Side-chain replacements in an antibody Fv designed against Hfq

The target was Hfq, a bacterial RNA-binding protein. The site was a largely β-strand surface with a short loop, offering aromatic and aliphatic side chains along with exposed backbone.

The target sequence was: MNKAPINLQDTFLNQVRKENMPVTIYLVNGFQLKGLVRGFDNFTVVIEFEGKQQMVYKHAISTVMPLRPINLVAASQASAEER

The starting antibody Fv, with its heavy and light variable domains, was: VH: EVQLVESGGGLVQPGGSLRLSCAASGFTFSDSNMNWVRQAPGKGLEWVGEIRNKVLRGTTHYAESVKGRFTISRDDSKNSLYLQMNSLKTEDTAVYYCARILKVINPSPDDPDAEDPWGQGTTVTVSS VL: DIVMTQTPLSLSVTPGQPASISCKSSQSLKILYLDAALNWVLQKPGQSPQRLIYEASKRDSGVPDRFSGSGSGTDFTLKISRVEAEDVGVYYCMQLLPPQTFGQGTKLEIK

In silico complex, binder last:
């Protein structure tokens, strides 16, 4: 089976999840949600803070801001290899 | 120390204009959504509008009572918030507060950016 | 616009006695199943407003533990377990969904 095209959204979310990187999620309604990415699929992202988990629909997200920069080139290559 | 200081209030005739300023210090202004809230004499608090932070591209929202007459702007390089008030009415007479009103779920408890500071207010009187 | 209705509009309380203020919203204030869009704000006489409670139930830093917030969805309550003289002022609930709105305020006085 051929490799799927690189998906920057999946690569980014997977990298912050793997690194246990704190993120700030900016919602389209103006709220900010802080926590750790625990999982995601095509429609949702799961965030955890202090043992509480929330599922956020991707269409409600404006921006995902990691606490520190991540290496998207290395993450993109690692994601492609996992497939 | 987190601080907000309003200025620019005064007496103005109906139909006139006035520009309020708010100087911020002690927190990361460019990361903050900023608000104007007013209080007419003897009345409760009324939200006037907001300007969102740099990440949300500084978009603005207004109370219906001021839409089309008031404009909120910010200058992140000067840590300053502004309220341009045009076509003033006597019902706009109030003390005007600038405030950081956080819309944060799961804020960090020790973060100085987790507070909601309010200024001391500046008085606008619209009277003939 | 979301209408915020506070009751009572005025309270007169003997020092050391409890106080309770109700706030009802015309729409749910839940964000991601949390009551994140509801704050309680106090304005003491001659002072600027100050936040007491955020996310419906979380006390701000420096707020005494005699203040507690509760409720969910559309029905919220602020309780003061034992009122002190320094607690006088006007209490507002505030909803944070645009356009943001306040309740009418509840004036707390000491008998």
């Amino acid at each position: 089976m051929n490799k799927a095209p690189i998906n920057l959204q999946d690569t980014f979310l997977n990298q912050v999840r793997k690194e246990n990187m704190p993120v700030t999620i900016y919602l389209v309604n103006g709220f900010q949600l802080k926590g750790l990415v625990r999982g995601f699929d095509n429609f949702t992202v799961v965030i955890e803070f202090e043992g509480k988990q929330q599922m956020v629909y991707k269409h409600a997200i404006s921006t995902v801001m990691p606490l520190r920069p991540i290496n998207l080139v290395a993450a993109s290559q690692a994601s492609a290899e996992e497939r | 120390e987190v601080q907000l200081v309003e200025s620019g209030g005064g007496l103005v005739q109906p139909g006139g204009s006035l520009r309020l300023s708010c100087a911020a210090s002690g927190f990361t202004f460019s990361d903050s959504n900023m608000n104007w809230v007013r209080q007419a004499p003897g009345k409760g608090l009324e939200w006037v509008g907001e300007i969102r932070n740099k990440v949300l591209r500084g978009t603005t929202h207004y109370a219906e009572s001021v839409k089309g007459r008031f404009t909120i702007s910010r200058d992140d390089s000067k840590n300053s918030l502004y309220l341009q008030m045009n076509s003033l009415k006597t019902e706009d007479t109030a003390v005007y507060y600038c405030a950081r009103i956080l819309k944060v779920i799961n804020p960090s408890p020790d973060d100085p950016d987790a507070e909601d500071p309010w200024g001391q207010g500046t008085t606008v009187t619209v009277s003939s | 616009d979301i209408v915020m209705t506070q009751t009572p509009l005025s309270l007169s309380v003997t020092p050391g006695q409890p106080a309770s203020i109700s706030c009802k919203s015309s729409q749910s204030l839940k964000i991601l199943y949390l009551d994140a869009a509801l704050n309680w704000v106090l304005q003491k006489p001659g002072q600027s407003p100050q936040r007491l409670i955020y996310e419906a139930s979380k006390r701000d830093s420096g707020v005494p533990d005699r203040f507690s917030g509760s409720g969910s969805g559309t029905d919220f309550t602020l309780k003061i377990s034992r009122v002190e003289a320094e607690d006088v002022g006007v209490y507002y609930c505030m909803q944070l969904l645009p356009p943001q709105t306040f309740g009418q305020g509840t004036k707390l006085e000491i008998k």

All structures and binding effects here are model predictions, and experiments might show something different. Numbering is sequential along each chain, with no antibody scheme applied. Binder residues are marked heavy or light, and all others belong to Hfq.

At the start, heavy K103 to N106 in CDR-H3 ran alongside an Hfq strand, hydrogen bonding to the backbone of Q32 and K34. Both chains packed against F31, while heavy V55 and L56 covered Y26. Each candidate was made from, and compared with, the parent sequence, meaning the best design up to that point.

The first candidate carried light I31→E, at a CDR-L1 position that packed against F31. Computed binding stayed about level. The glutamate gave up the ring and hydrogen bonded to N29, so a polar contact may have compensated for a hydrophobic one. The replacement was not kept.

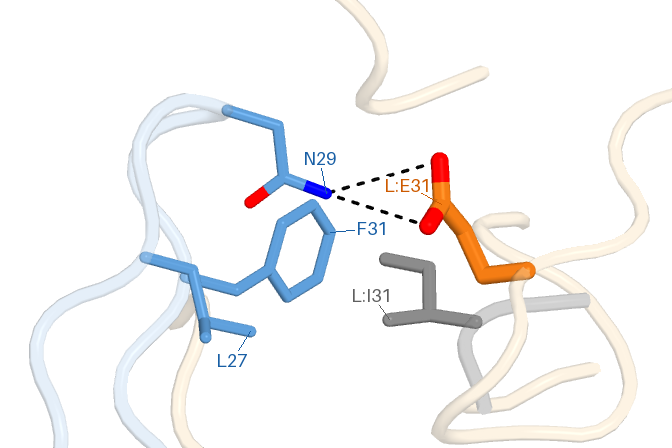
Light I31→E is shown near L27, N29 and F31, with the old side chain gray, the new one orange and Hfq residues blue. Dashes in these pictures mark polar contacts in a single prediction; the discussion ignores those that don't recur across predictions.

Heavy N53→H and heavy K103→Y were tried together. The asparagine, in CDR-H2, only grazed Y26 and Q32, whereas the lysine lay against G30 and F31 and paired its backbone with that of Q32. This candidate ranked worse and was dropped. No reliable pose emerged, so crowding by either new ring remained only a guess.

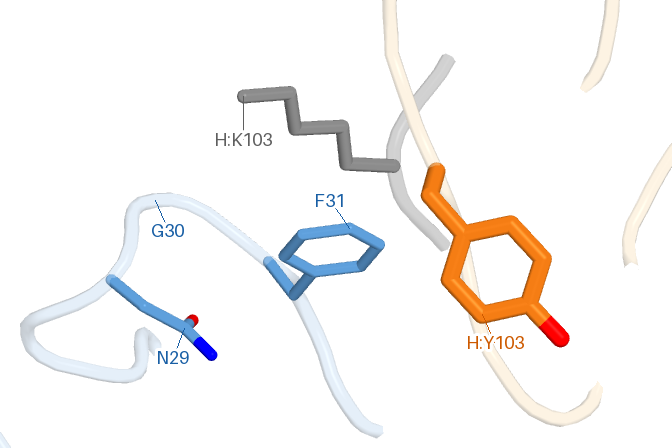
Heavy K103→Y is shown with Hfq N29, G30 and F31.

Heavy V55→M lengthened a CDR-H2 side chain that rested on Y26, T63 and M65. The ranking hardly moved, and the parent sequence stood. Methionine held Y26 and M65 but not T63, suggesting that this patch accepted a longer hydrophobic group without rewarding it.

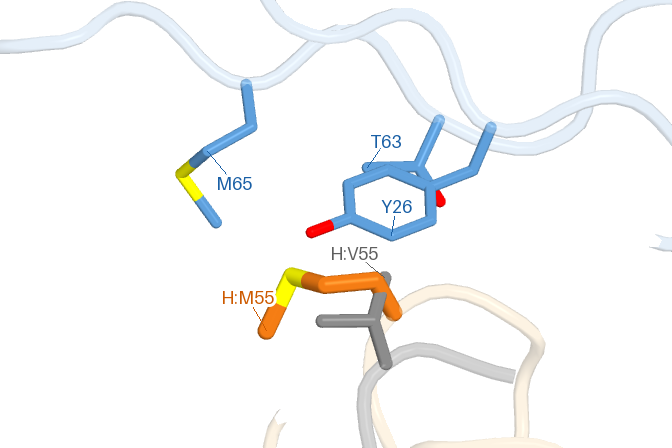
Heavy V55→M is shown with Hfq Y26, T63 and M65.

The next candidate combined heavy K103→L with light A37→Y in CDR-L1. Both original residues touched F31, and the lysine also met G30 and the Q32 backbone. The pair came out about even in the prediction and was set aside. Both new residues kept those contacts, although light I31 left F31. The lysine's charge therefore seemed dispensable, at least in this pairing, with its hydrocarbon stem probably doing the packing.

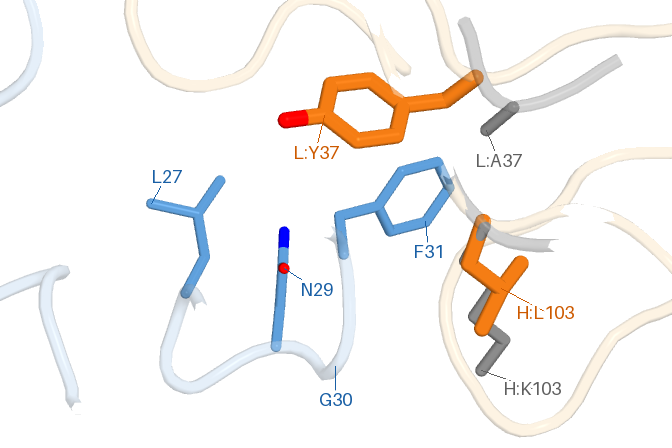
Heavy K103→L and light A37→Y are shown with Hfq L27, N29, G30 and F31.

Heavy P107→W came with light L32→I. The CDR-H3 proline brushed F49, and the CDR-L1 leucine packed against L27 and V56. The modelled interaction was essentially unchanged, so neither was retained. Tryptophan still only skimmed F49, and isoleucine made no lasting contact. Unless the two effects cancelled, the leucine's packing apparently contributed little.

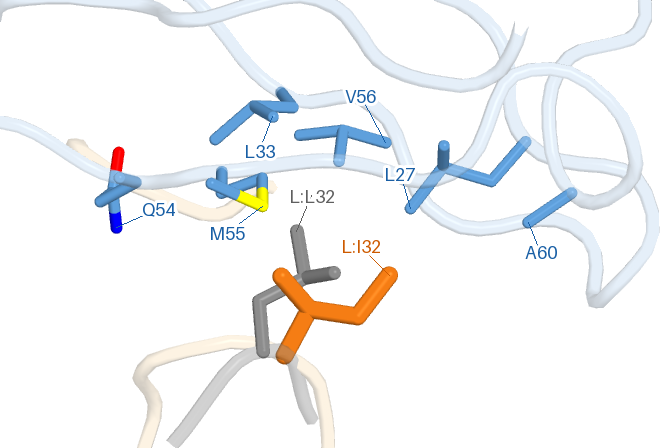
Light L32→I is shown with Hfq residues including L27, L33, Q54 and V56.

Light I31→M put a flexible, unbranched side chain in place of the isoleucine on F31. Computed binding went up, and this became the parent sequence. Methionine stayed on F31, while nearby light Y33 now packed against L27, hydrogen bonded to N29 and made a backbone hydrogen bond with Q54. Light L32 left V56, and light L34 left Q54. Removing the branch near the backbone probably let CDR-L1 settle differently, bringing its tyrosine into use.

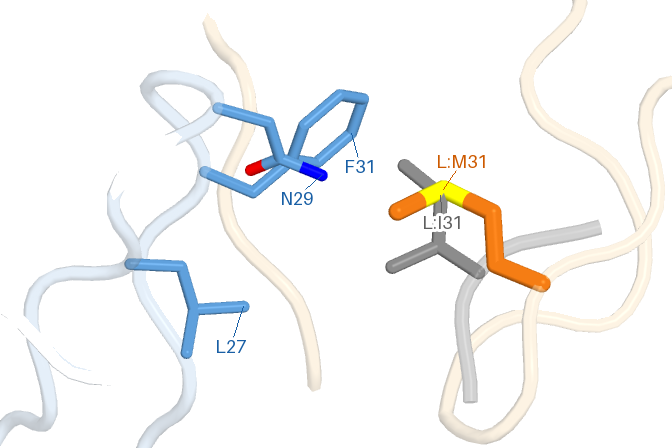
Light I31→M is shown with Hfq L27, N29 and F31.

In CDR-H3, heavy I105→S was paired with heavy N106→I. The isoleucine had packed against F31 and L33 while pairing its backbone with Q32 and K34. The asparagine had hydrogen bonded to Q54 and the K34 backbone, and lay against K34 and F49. The candidate ranked far worse and was discarded. It could not be placed on Hfq with any certainty; lost hydrophobic bulk, lost hydrogen bonds or both could have been responsible.

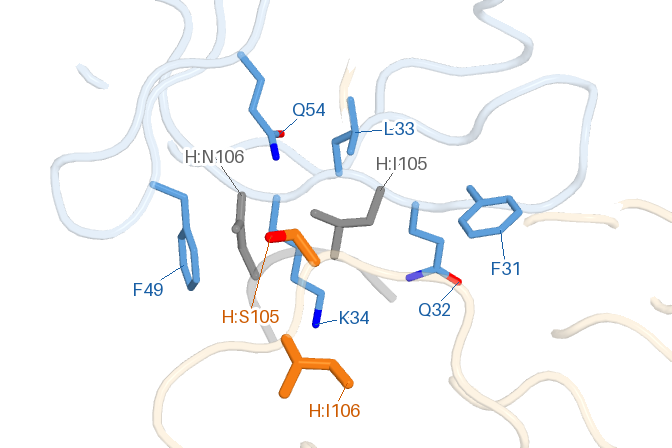
Heavy I105→S and N106→I are shown with Hfq F31, Q32, L33, K34, F49 and Q54.

Light L32→M and light L96→Y changed a leucine now resting on Y57 and a CDR-L3 leucine on F31. Together they were expected to hurt, and the parent sequence stayed. Each new residue kept its partner, but light Y33 lost its hydrogen bond to N29 and shifted its packing from Q54 to V56. That disturbance may have outweighed a new contact between light L97 and F31, though neither replacement could be blamed alone.

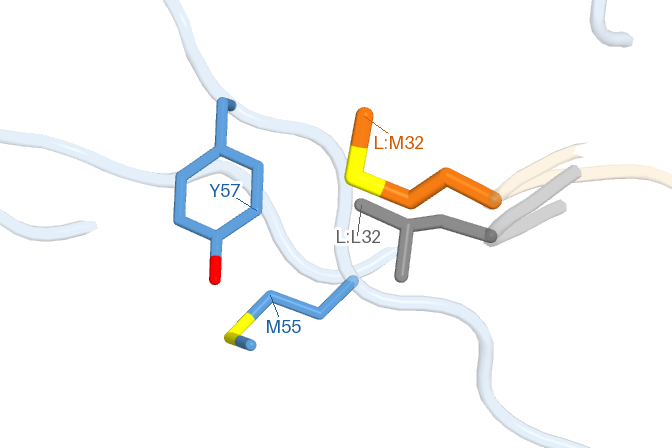
Light L32→M is shown with Hfq M55 and Y57.

Heavy N106→I was then made by itself, at the asparagine that touched K34, F49 and Q54. The modelled interaction got much weaker, with no dependable pose, and the candidate was rejected. This replacement was thus sufficient for a large loss, plausibly because isoleucine has no amide to bond with Q54 and the K34 backbone. The separate cost of heavy I105→S remained unknown.

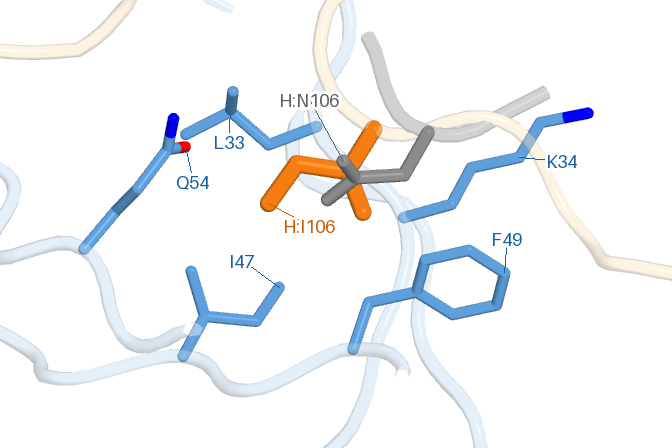
Heavy N106→I is shown with Hfq L33, K34, I47, F49 and Q54.

Another CDR-H3 candidate joined heavy L102→N to heavy V104→I. The leucine had no consistent contact with Hfq, while the valine lay across Q32 and K34. It came out ahead in the prediction, and both replacements entered the parent sequence. Heavy N102 made a backbone hydrogen bond with Q32, and heavy I104 kept the valine's partners. The new bond or fuller packing along those long side chains might have explained the gain.

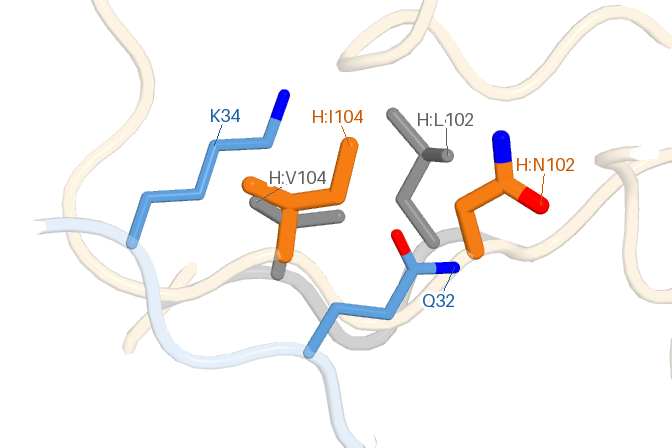
Heavy V104→I and L102→N are shown with Hfq Q32 and K34.

Light P98→E introduced a charge in CDR-L3 where proline made glancing contact with N29. It was expected to make little difference and was not adopted. Glutamate found no stable partner, and heavy L56 gained contact with G30. The bond from heavy N102 to Q32 disappeared, as did a salt bridge between heavy D111 and K34, suggesting that neither was essential.

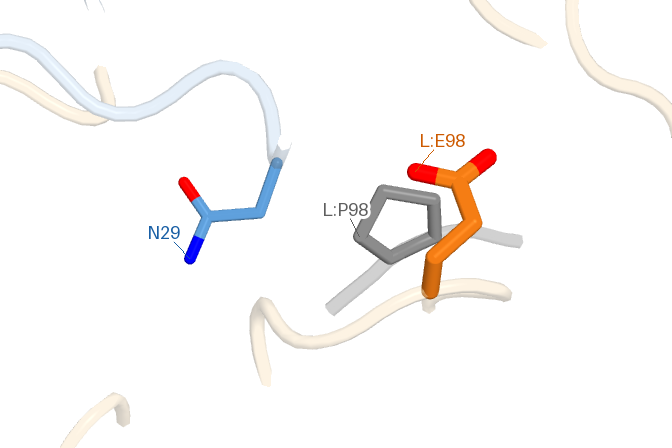
Light P98→E is shown with Hfq N29.

Heavy I104→V and light M31→I restored starting residues where isoleucine covered Q32 and K34 and methionine touched F31. Computed binding went down sharply, so the parent sequence held. Both positions kept their partners, but light Y33 left L27, light L32 moved from Y57 to V56, and heavy N102 lost its bond to Q32. The replaced side chains may have mattered partly through how they positioned their neighbours.

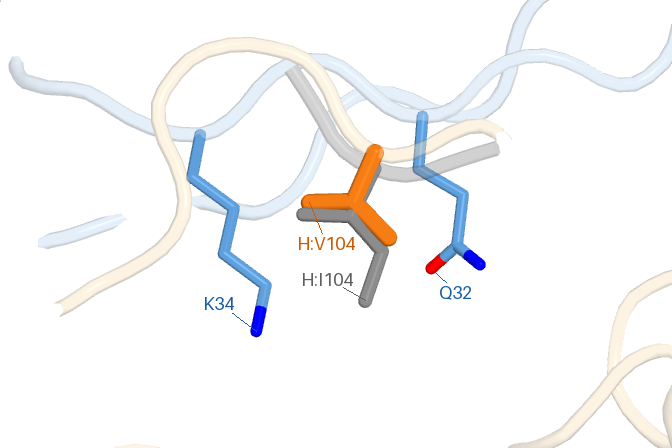
Heavy I104→V is shown with Hfq Q32 and K34.

Heavy N106→S shortened the residue touching K34, F49 and Q54, while light L96→I reshaped a side chain on F31. This pair came out far behind in the prediction and was abandoned. Light I96 still reached F31, but serine lost the asparagine's hydrogen bonds and scarcely met F49. Heavy I105 also lost its backbone pairing with K34, and light L34 left F31. Given the earlier result for heavy N106→I, the likelier cause was that serine was too short, although it was not tested alone.

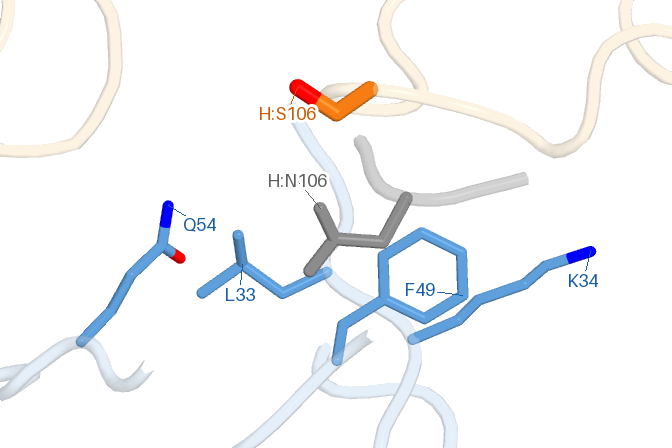
Heavy N106→S is shown with Hfq L33, K34, F49 and Q54.

Heavy N53→P was combined with heavy N102→L. The former asparagine sat at the fringe of Y26 and Q32, and the latter made a backbone hydrogen bond with Q32. The result ranked much worse and was not kept. Proline only brushed Y26, leucine had no persistent contact, and light Y33 lost its bond to N29. Since earlier parent sequences had tolerated heavy L102, backbone strain from proline in CDR-H2 may have contributed.

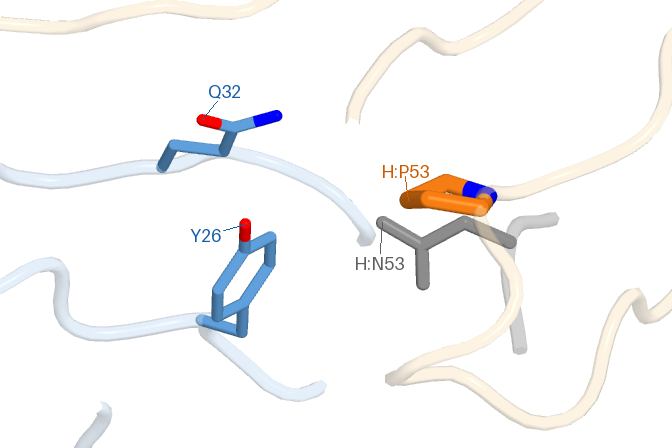
Heavy N53→P is shown with Hfq Y26 and Q32.

Heavy K103→N placed a short amide where lysine packed against F31 and paired with the Q32 backbone. The modelled interaction got weaker, and lysine stayed. Asparagine preserved both contacts and even added a hydrogen bond to the G30 backbone. Heavy N102 and D111 lost their links to Hfq, but that had happened before without penalty, so the contacts did not explain the result. Perhaps lysine and leucine offered F31 a better nonpolar surface.

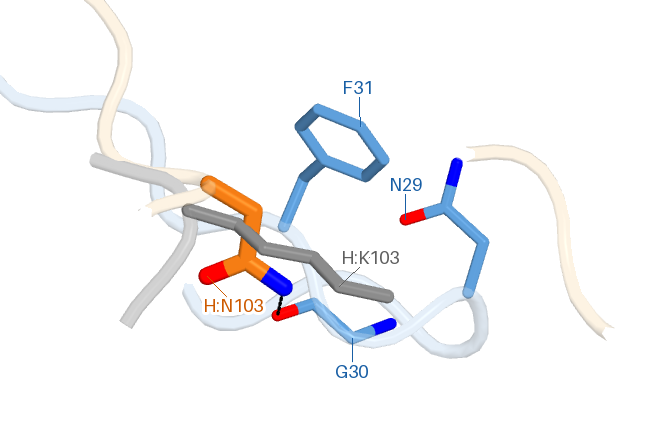
Heavy K103→N is shown with Hfq N29, G30 and F31.

Within CDR-L1, light M31→I accompanied light Y33→G. Methionine had touched F31, while tyrosine had packed against L27 and V56 and bonded with N29 and Q54. The combination was expected to hurt and went no further. Isoleucine remained on F31, but glycine held none of the tyrosine's contacts, and heavy N106 lost its bond to Q54. Removing the ring was a plausible cost, inseparable here from removing the methionine.

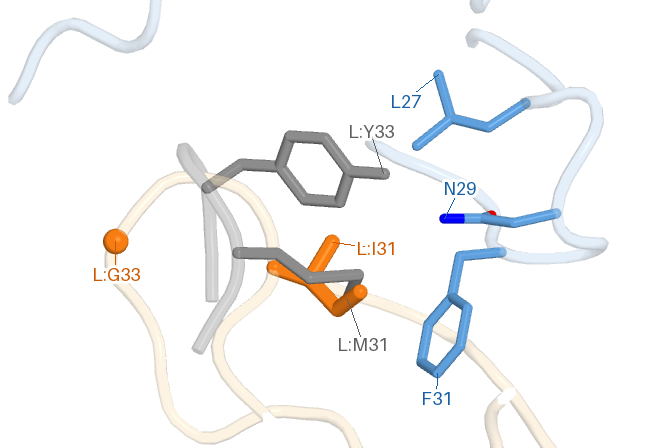
Light Y33→G and M31→I are shown with Hfq L27, N29 and F31, with the old binder laid onto the new pose.

Heavy N53→T and heavy P107→I altered peripheral residues, the first just reaching Y26 and Q32 and the second just reaching F49. The candidate ranked better and became the parent sequence. Threonine remained marginal, and isoleucine made no sustained contact. However, heavy D31 in CDR-H1 now packed against and hydrogen bonded to Y26, and made a backbone hydrogen bond with Q32, while heavy N102 and D111 lost their bonds to Q32 and K34. The benefit was probably indirect, through repositioned loops, and could not be assigned to either replacement.

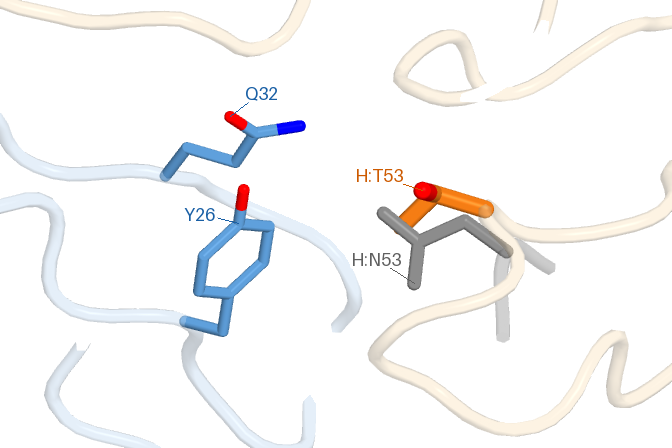
Heavy N53→T is shown with Hfq Y26 and Q32.

On this background, heavy I104→V and light M31→I were tried again, at the residues touching Q32 and K34, and F31, respectively. Computed binding went down, and both were rejected. Their direct contacts survived, but heavy D31 let go of Y26 and Q32, and light L32 returned to V56. Once more, the pair seemed to influence the fit of surrounding loops.

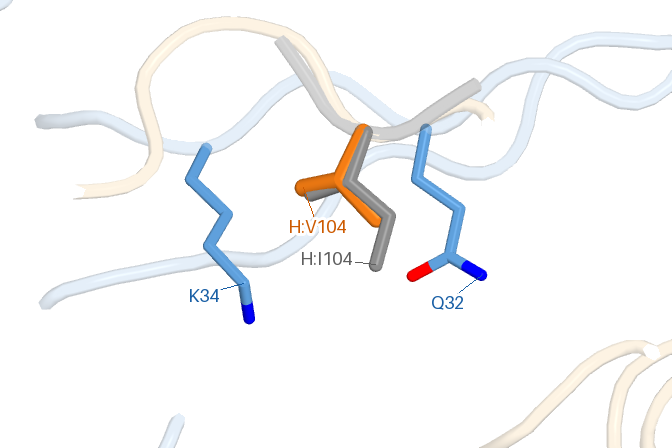
Heavy I104→V is shown beside Hfq Q32 and K34.

The best design overall carried heavy N53→T, L102→N, V104→I and P107→I, together with light I31→M. It ranked far better than the starting design, and its interface was predicted with confidence.

Its sequence was: VH: EVQLVESGGGLVQPGGSLRLSCAASGFTFSDSNMNWVRQAPGKGLEWVGEIRTKVLRGTTHYAESVKGRFTISRDDSKNSLYLQMNSLKTEDTAVYYCARINKIINISPDDPDAEDPWGQGTTVTVSS VL: DIVMTQTPLSLSVTPGQPASISCKSSQSLKMLYLDAALNWVLQKPGQSPQRLIYEASKRDSGVPDRFSGSGSGTDFTLKISRVEAEDVGVYYCMQLLPPQTFGQGTKLEIK

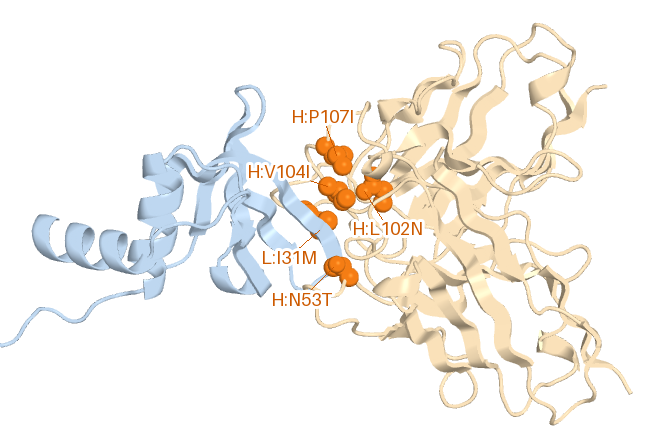
The whole final complex is shown with Hfq pale blue, the binder pale orange and the side chains that differ from the start as orange spheres.

Taken together, the predictions favored a binder whose CDR-H3 backbone paired with Hfq at Q32 and K34. Along that stretch they favored an aliphatic stem at heavy 103, isoleucines at heavy 104 and 105 (neither tested alone), and especially asparagine at heavy 106, bonding to Q54 and the K34 backbone. Around F31 they favored a nonpolar enclosure that included light M31, L34 and L96, with light Y33 reaching L27, V56 and N29. Heavy R52 bonded to the backbone of V28 and N29, while Y26 took hydrophobic packing from heavy V55 and L56 and a hydrogen bond from heavy D31.

The clearest things to avoid in the predictions were isoleucine at heavy 106 and asparagine at heavy 103. Serine at heavy 105 or 106, tyrosine at heavy 103 or light 96, histidine or proline at heavy 53, and glycine at light 33 were suspect, though seen only in pairs. Above all, the predictions favored leaving the strand pairing and the F31 enclosure intact while adjusting the side chains in and around them.